The target is AP3-complex subunit beta-A-like from Pentapetalae, possibly just one domain of it.

Target sequence: MAGIRLHVIAPLVLVAAGKCARDPSVYVRKCADSVLPKLHDLRLEENTVGIEEIIGILLNDSSPCVVGAAAAAFSSVCPNNLSLVGRNYKRLREVLPDVEEWGKIVLIGILLRYVVARHGLVKESIMFSLHGTWNHRSEKDCSDTNSALDDNGNNRSL

Starting minibinder: SREQYRRAQVLAREARRLHRELVRLYRRMVAEGRLSPEDVRMVKEELEETAERLESLERYLERASQ

Backbone model:
Amino acid sequence: MAGIRLHVIAPLVLVAAGKCARDPSVYVRKCADSVLPKLHDLRLEENTVGIEEIIGILLNDSSPCVVGAAAAAFSSVCPNNLSLVGRNYKRLREVLPDVEEWGKIVLIGILLRYVVARHGLVKESIMFSLHGTWNHRSEKDCSDTNSALDDNGNNRSL
Amino acid sequence: SREQYRRAQVLAREARRLHRELVRLYRRMVAEGRLSPEDVRMVKEELEETAERLESLERYLERASQ
Repeated sequence: MAGIRLHVIAPLVLVAAGKCARDPSVYVRKCADSVLPKLHDLRLEENTVGIEEIIGILLNDSSPCVVGAAAAAFSSVCPNNLSLVGRNYKRLREVLPDVEEWGKIVLIGILLRYVVARHGLVKESIMFSLHGTWNHRSEKDCSDTNSALDDNGNNRSL
Repeated sequence: SREQYRRAQVLAREARRLHRELVRLYRRMVAEGRLSPEDVRMVKEELEETAERLESLERYLERASQ
């Protein structure tokens, strides 16, 4: 019974959250951050991609206040979406000093989990090379974050 | 390959740096009384879990370099 009204209302809320995420007001954009976990809690599968897209927009926000709130939303909604973190990695590292202290804890945790997880992907690729087979697609998916971390040309100490 | 190994070392160093930063911030906020007991437990668990994963990966890379 409640699900019928949720199917009608939830898409409208998602569109509104997207508009709020692009609003010129920092306050409105921060409100978008707080709405997304609540919308996610409705567990409507068709909204999942849309919610994650809006989180990506908010993670890339110019305001450290909005980014800190987006980090909290990310942790609640899609903590395993590594591509969202990787696409924004360098930007998130640059904004990190300006994020308020609790948001800073959350964001460092997100970045750390991402880097540790990506290390595991590289380790797996090394093992495939030793056994004569390499999953080039897995390496390519990982390389979508090339702007986030240094390549071999920028770290000569290796 | 040498390229993959080098890339893994860069990632391991970045992860260790982030972990140290989180430890420093956590210790400061605990010392200043700015974390609830629940927040202290949650962040401590995160620090311990990631430290174990980092140590394992660092040992693997060290053995692989021999």

All structures and binding effects here come from computational prediction, not laboratory measurement.

Step 1. Binder M29 rests against target E101 and I105, and binder Y60 against target K123. Can M29→I/Y60→L be regarded as beneficial for predicted binding?

Result: No, it is detrimental. The complex cannot be placed reliably, so the new contacts are unknown, though shorter reach may matter at both sites. The starting sequence remains the working design, which changes only if a step beats it.

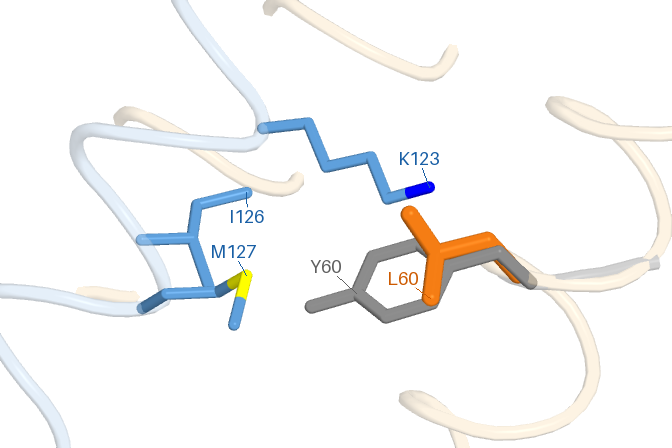
Y60→L overlaid on the earlier pose near target K123 and I126, with the old side chain gray, the new one orange and target residues blue. Here and below, any dashes link polar atoms that lie close in one sampled model; the text follows the consensus of the predictions, so the two can differ.

Step 2. Binder L18 nestles among target R93, L111 and L112, while binder R28 forms a salt bridge with target E101. What verdict would you give L18→Q/R28→T?

Result: Unfavourable; predicted binding goes down. No dependable pose emerges. A polar amide may sit poorly between leucines, although the mutations cannot be judged separately.

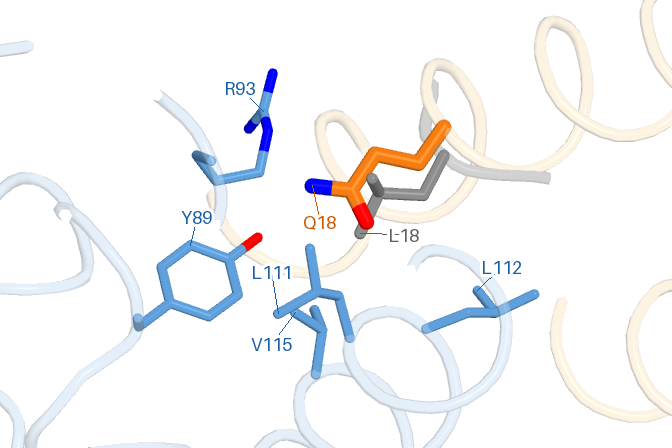
L18→Q overlaid on the earlier pose near target R93, L111 and L112.

Step 3. Binder A15 touches target V115, and binder R17 lies near the like-charged target R93. Does A15→E/R17→E make a better or a worse binder?

Result: A worse one, by prediction, with uncertain docking. Glutamate at 17 should complement the target arginine, but a larger, charged group beside the target valine could outweigh that.

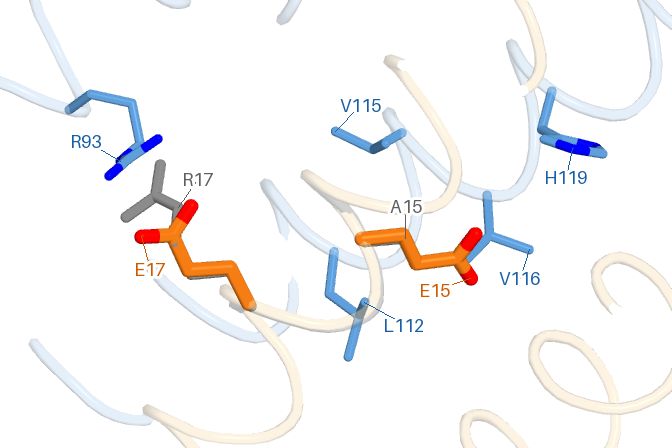
A15→E/R17→E overlaid on the earlier pose near target R93 and V115.

Step 4. Binder L18 meets target R93, L111 and L112, and binder D39 lies against target W102. Is L18→F/D39→A expected to help?

Result: No, it is predicted to hurt, and the binding mode is unresolved. The ring may be too bulky for the leucine's niche, while alanine offers the tryptophan little surface.

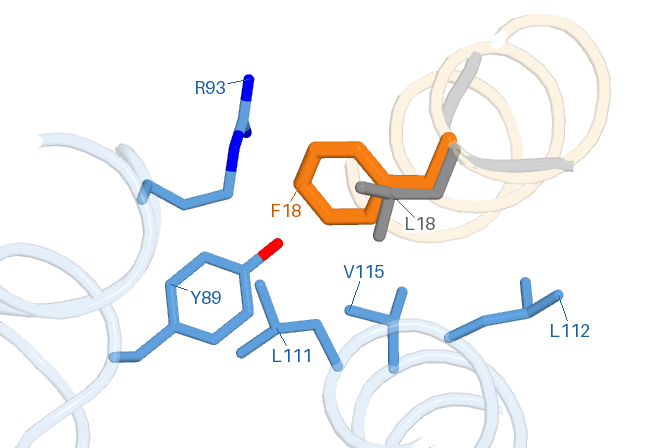
L18→F overlaid on the earlier pose near target R93, L111 and L112.

Step 5. What is the verdict on M29→R/Y60→I, replacing the binder methionine beside target E101 and I105 and the tyrosine beside target K123?

Result: Unfavourable; modelled binding falls, without a trustworthy pose. Arginine could in principle pair with target E101, but as in step 1, at least one original side chain seems to fit better.

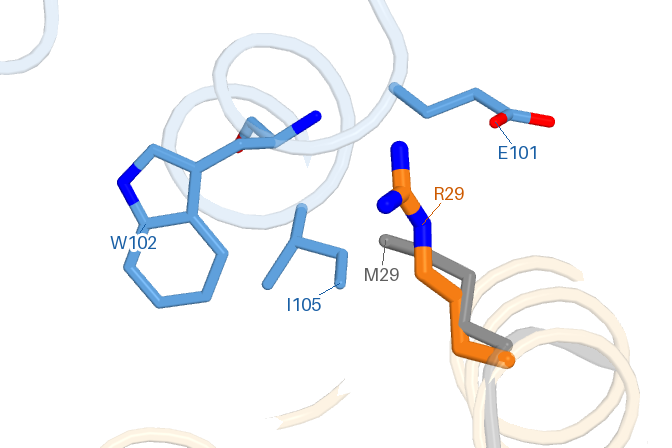
M29→R overlaid on the earlier pose near target E101, W102 and I105.

Step 6. Binder E14 hydrogen-bonds to target Y89, touches V115 and pairs with R93. Binder R34 pairs with target E101. Is the design better or worse with E14→D/R34→N?

Result: Worse, in the prediction, and its placement is doubtful. Aspartate keeps the charge with less reach, whereas asparagine gives up the charge altogether. Either could contribute.

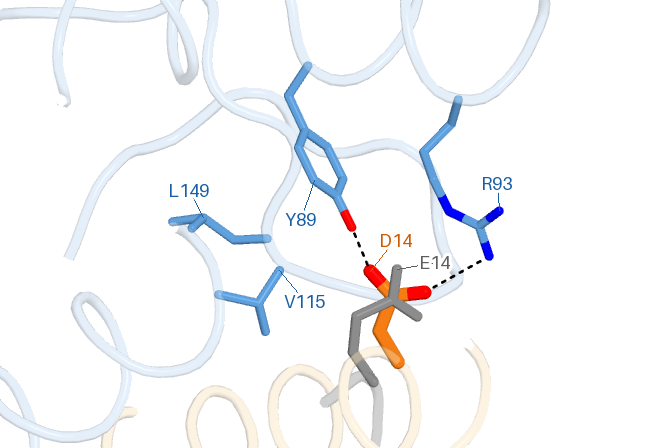
E14→D beside target Y89, R93 and V115.

Step 7. Binder Q9 has no lasting target contact, and binder R17 sits near target R93. Can Q9→Y/R17→D be counted as beneficial?

Result: No, it is computed to be detrimental. With no reliable structure, the loss is unexplained, but placing an acid near this target arginine again brings no net benefit.

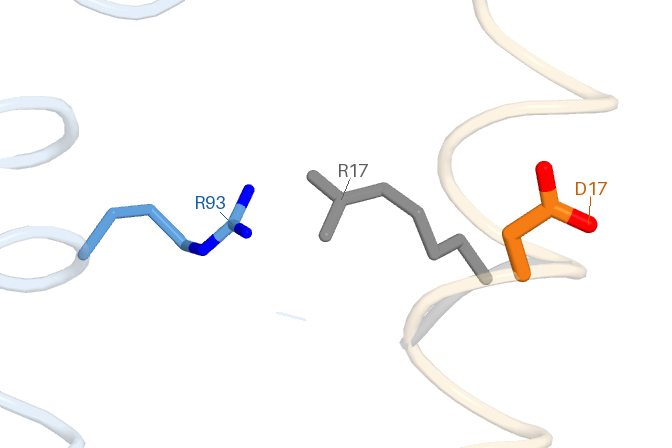
R17→D overlaid on the earlier pose near target R93.

Step 8. Binder Q4 touches target I126 and hydrogen-bonds to S129, while binder R34 bridges to target E101. How would you judge Q4→M/R34→M?

Result: Unfavourable; expected binding drops, and the pose is unsettled. Methionine preserves length but can reproduce neither polar interaction, which may be the cost.

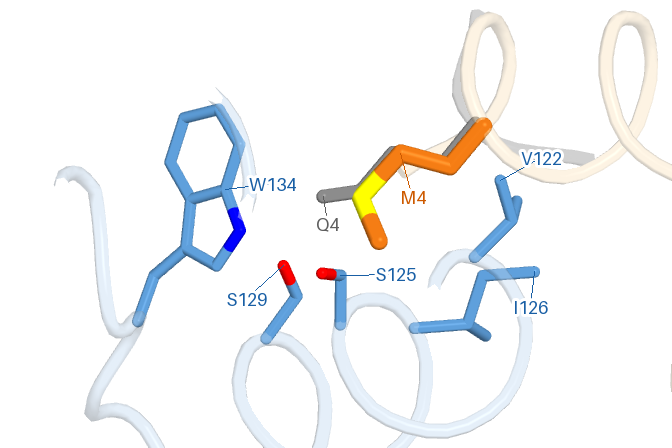
Q4→M overlaid on the earlier pose near target I126 and S129.

Step 9. Binder E14 engages target Y89, R93 and V115, and binder L22 leans on target I105 and I108. Does E14→V/L22→F give a better or a worse binder?

Result: A worse predicted binder, with no clear docking. Valine can form neither the salt bridge nor the hydrogen bond, and phenylalanine may crowd the isoleucines.

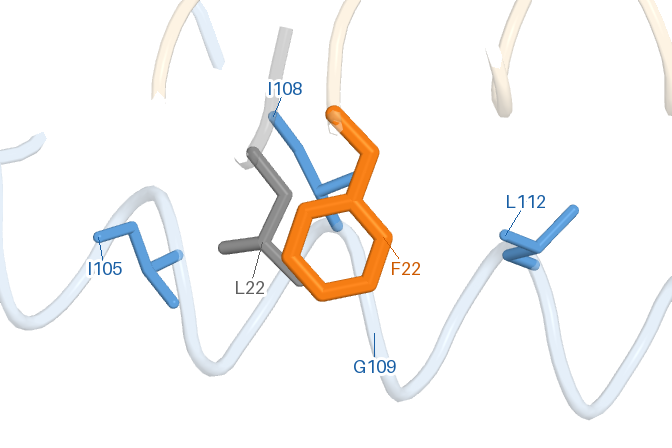
L22→F beside target I105, I108 and G109.

Step 10. Binder L18 fits against target R93, L111 and L112, and binder L25 against target K104 and I105. Is L18→M/L25→F beneficial?

Result: No, modelled binding suffers and the arrangement is uncertain. Both replacements are hydrophobic, which suggests that shape matters here as well as greasiness.

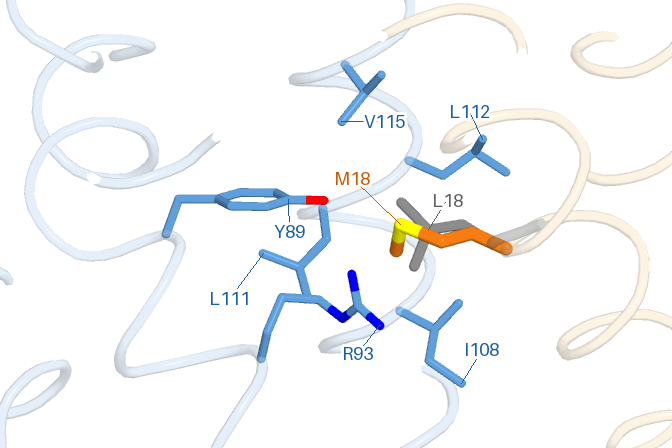
L18→M overlaid on the earlier pose near target I108, L111 and L112.

Step 11. Binder E21 only grazes target I108, while binder L22 contacts both I105 and I108 on the target. What verdict does E21→R/L22→F earn?

Result: Unfavourable; predicted binding declines, with no firm pose. Phenylalanine at 22 now appears in two losses, though the added positive charge near target R93 and K104 could also be responsible.

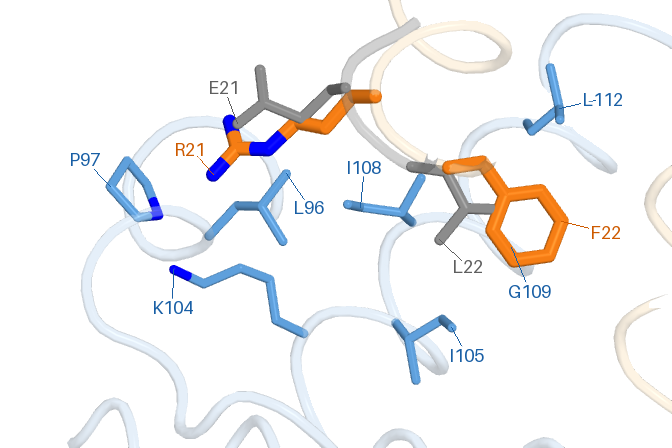
E21→R/L22→F beside target K104, I105 and I108.

Step 12. Binder E14 makes polar links to target Y89 and R93, and binder R28 to target E101. Is E14→M/R28→K a change for better or worse?

Result: For worse, as computed, and the interface cannot be trusted. Lysine conserves its position's charge, so losing the acid at 14 is the likelier cause.

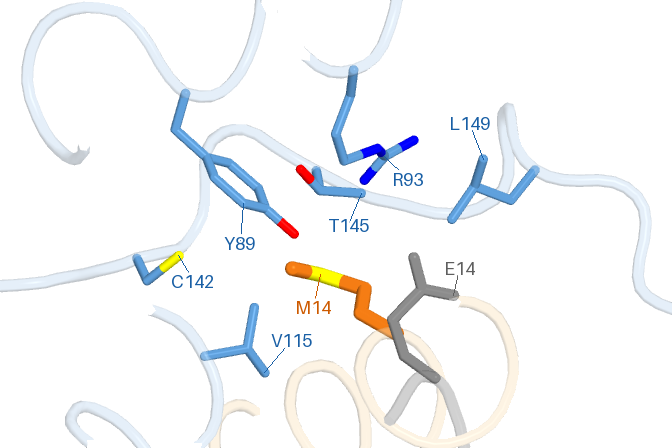
E14→M beside target Y89, R93 and V115.

Step 13. Binder E14 contacts target Y89, R93 and V115, and binder L35, in the loop between helices, touches target W102. Can E14→D/L35→R be considered beneficial?

Result: No, it is inconsequential for predicted binding and is not kept. Binder D14 retains the hydrogen bond and salt bridge, and R35 still touches target W102. Binder M29 loses its contacts and R34 its salt bridge. Aspartate is thus tolerable here, which casts suspicion on R34→N in step 6, though a lost bridge alone cannot explain that result.

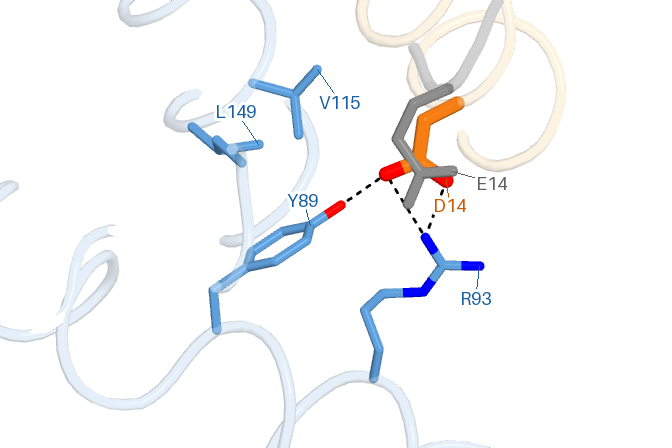
E14→D beside target Y89, R93 and V115.

Step 14. Binder Y5 brushes target I126, and binder L18 sits among target R93, L111 and L112. What would you make of Y5→M/L18→I?

Result: Unfavourable; computed binding weakens and the docking is ambiguous. Isoleucine branches closer to the backbone and may fill the site poorly. Every replacement of L18 has fared worse, although always alongside another mutation.

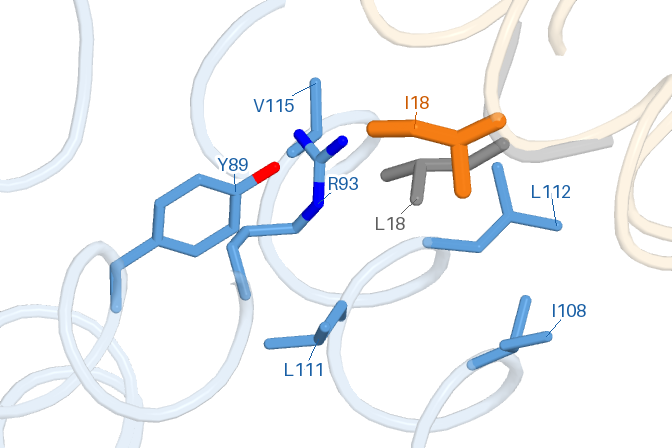
L18→I overlaid on the earlier pose near target I108, L111 and L112.

Step 15. The backbone of binder A8 hydrogen-bonds to target H119, and binder L25 lies along target K104 and I105. Does A8→Q/L25→I leave the binder better or worse?

Result: Worse, by prediction, with no convincing placement. Glutamine might obstruct a close backbone approach, or isoleucine might miss the leucine's contacts.

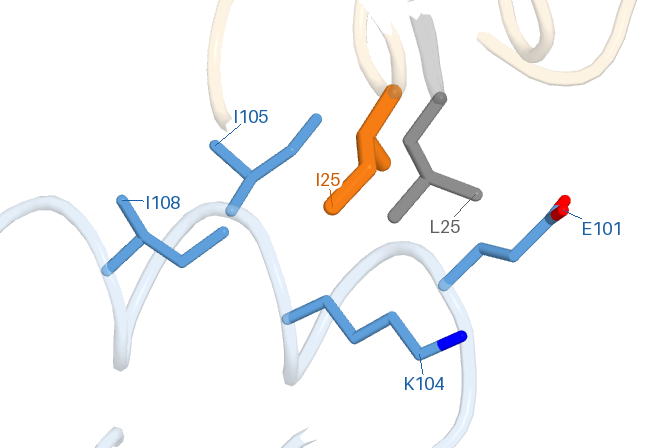
L25→I beside target K104, I105 and I108.

Step 16. Binder R6 skims target L158, and binder R17 faces the positive target R93. Does R6→F/R17→Y benefit binding?

Result: No, predicted binding is about the same, and the pair is set aside. Binder F6 finds no steady partner. Binder Y17 settles against target R93, but L18 loses that contact, so the changes may cancel.

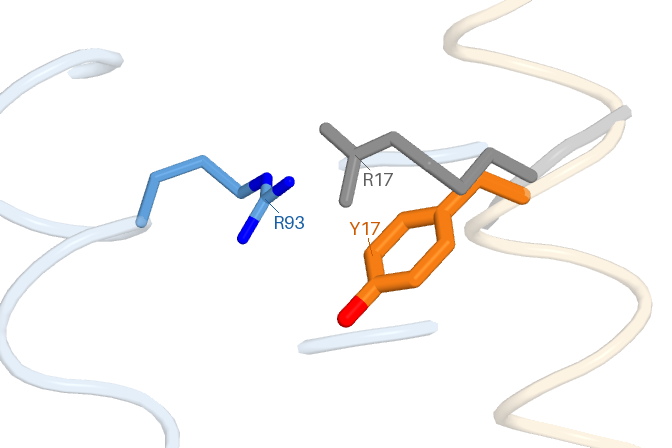
R17→Y beside target R93.

Step 17. Binder R17 is close to target R93, and binder E46 both touches target R113 and forms a salt bridge with it. What is your verdict on R17→Q/E46→I?

Result: Favourable; predicted binding goes up, and this becomes the working design. Binder Q17 scarcely meets target R93, while I46 lies against target G109 and R113. Binder T50 gains contact with target V116 and S56 hydrogen-bonds to target K123, though Q4 leaves target I126. Glutamine plausibly relieves repulsion, and isoleucine may cover the surface that glycine leaves open. Neither can be credited alone.

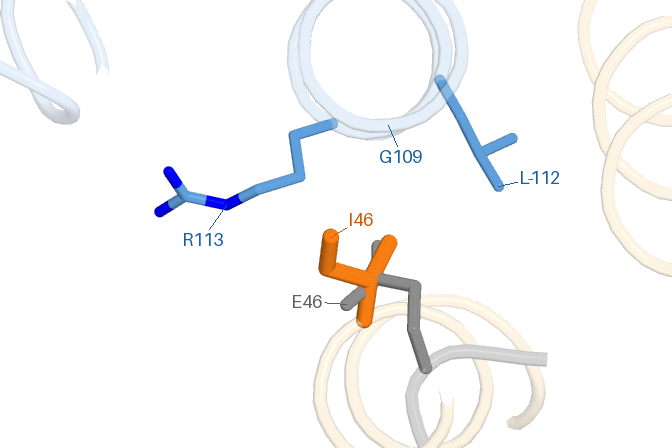
E46→I beside target G109, L112 and R113.

Step 18. In the working design, binder D39 touches and hydrogen-bonds to target W102, and binder L54 makes only glancing contact with target H119. Does D39→Q/L54→I yield a better or a worse binder?

Result: A far better one, by prediction, and both mutations are kept. Binder Q39 rests on target W102 without the hydrogen bond, and I54 meets target V116. Binder M42 and V43 pick up contact with target W102, and R34 presses against target E101 as R28 loses its salt bridge there. Snugger nonpolar packing at both ends of the second helix is a plausible reason, though the mutations' shares are unknown.

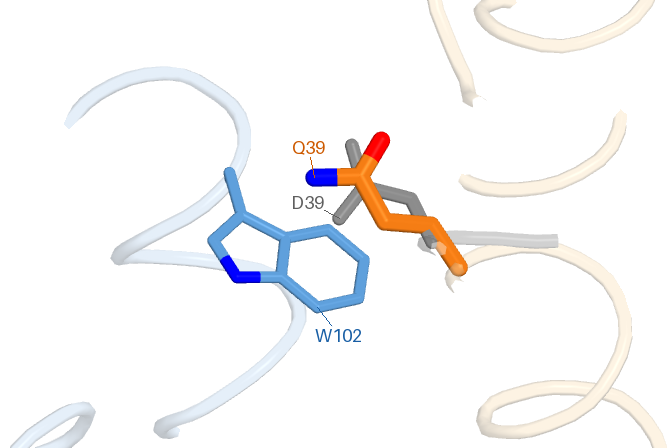
D39→Q beside target W102.

The best design carries R17→Q/D39→Q/E46→I/L54→I. It is predicted to bind far better than the start, with a confidently modelled interface.

Final sequence: SREQYRRAQVLAREARQLHRELVRLYRRMVAEGRLSPEQVRMVKEILEETAERIESLERYLERASQ

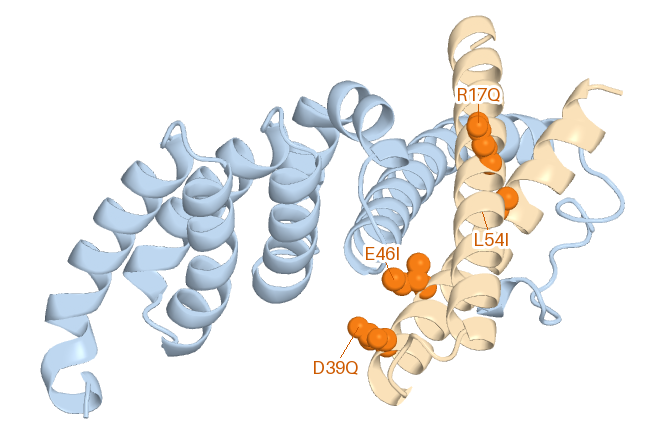
The final complex, with the target pale blue, the binder pale orange and the mutated side chains as orange spheres.

For this target, the predictions favour well-fitted hydrophobic side chains with polar partners along the edges, though paired mutations make single-position advice tentative. On the binder's first helix, keep leucines at 18, 22 and 25 against target I105, I108, L111 and L112, with L11 by target V115 and M29 by target I105. Binder 14 appears to need an acid for target Y89 and R93, while neutral glutamine suits 17.

Around target W102, the favoured binder residues are L35, Q39, M42 and V43, with R34 pairing with nearby target E101. Further along, binder I46 covers target G109, T50 and I54 meet target V116, and E49 pairs with target R113. Binder S56 and L57 engage target K123, and Y60 reaches target I126 and L130.

The predictions argue against aromatic or reshaped substitutes for the first helix's central leucines, larger residues at binder 8 and 15, and removing the charge at 14 or 34. Salt bridges need not all be preserved, since both improving steps give one up.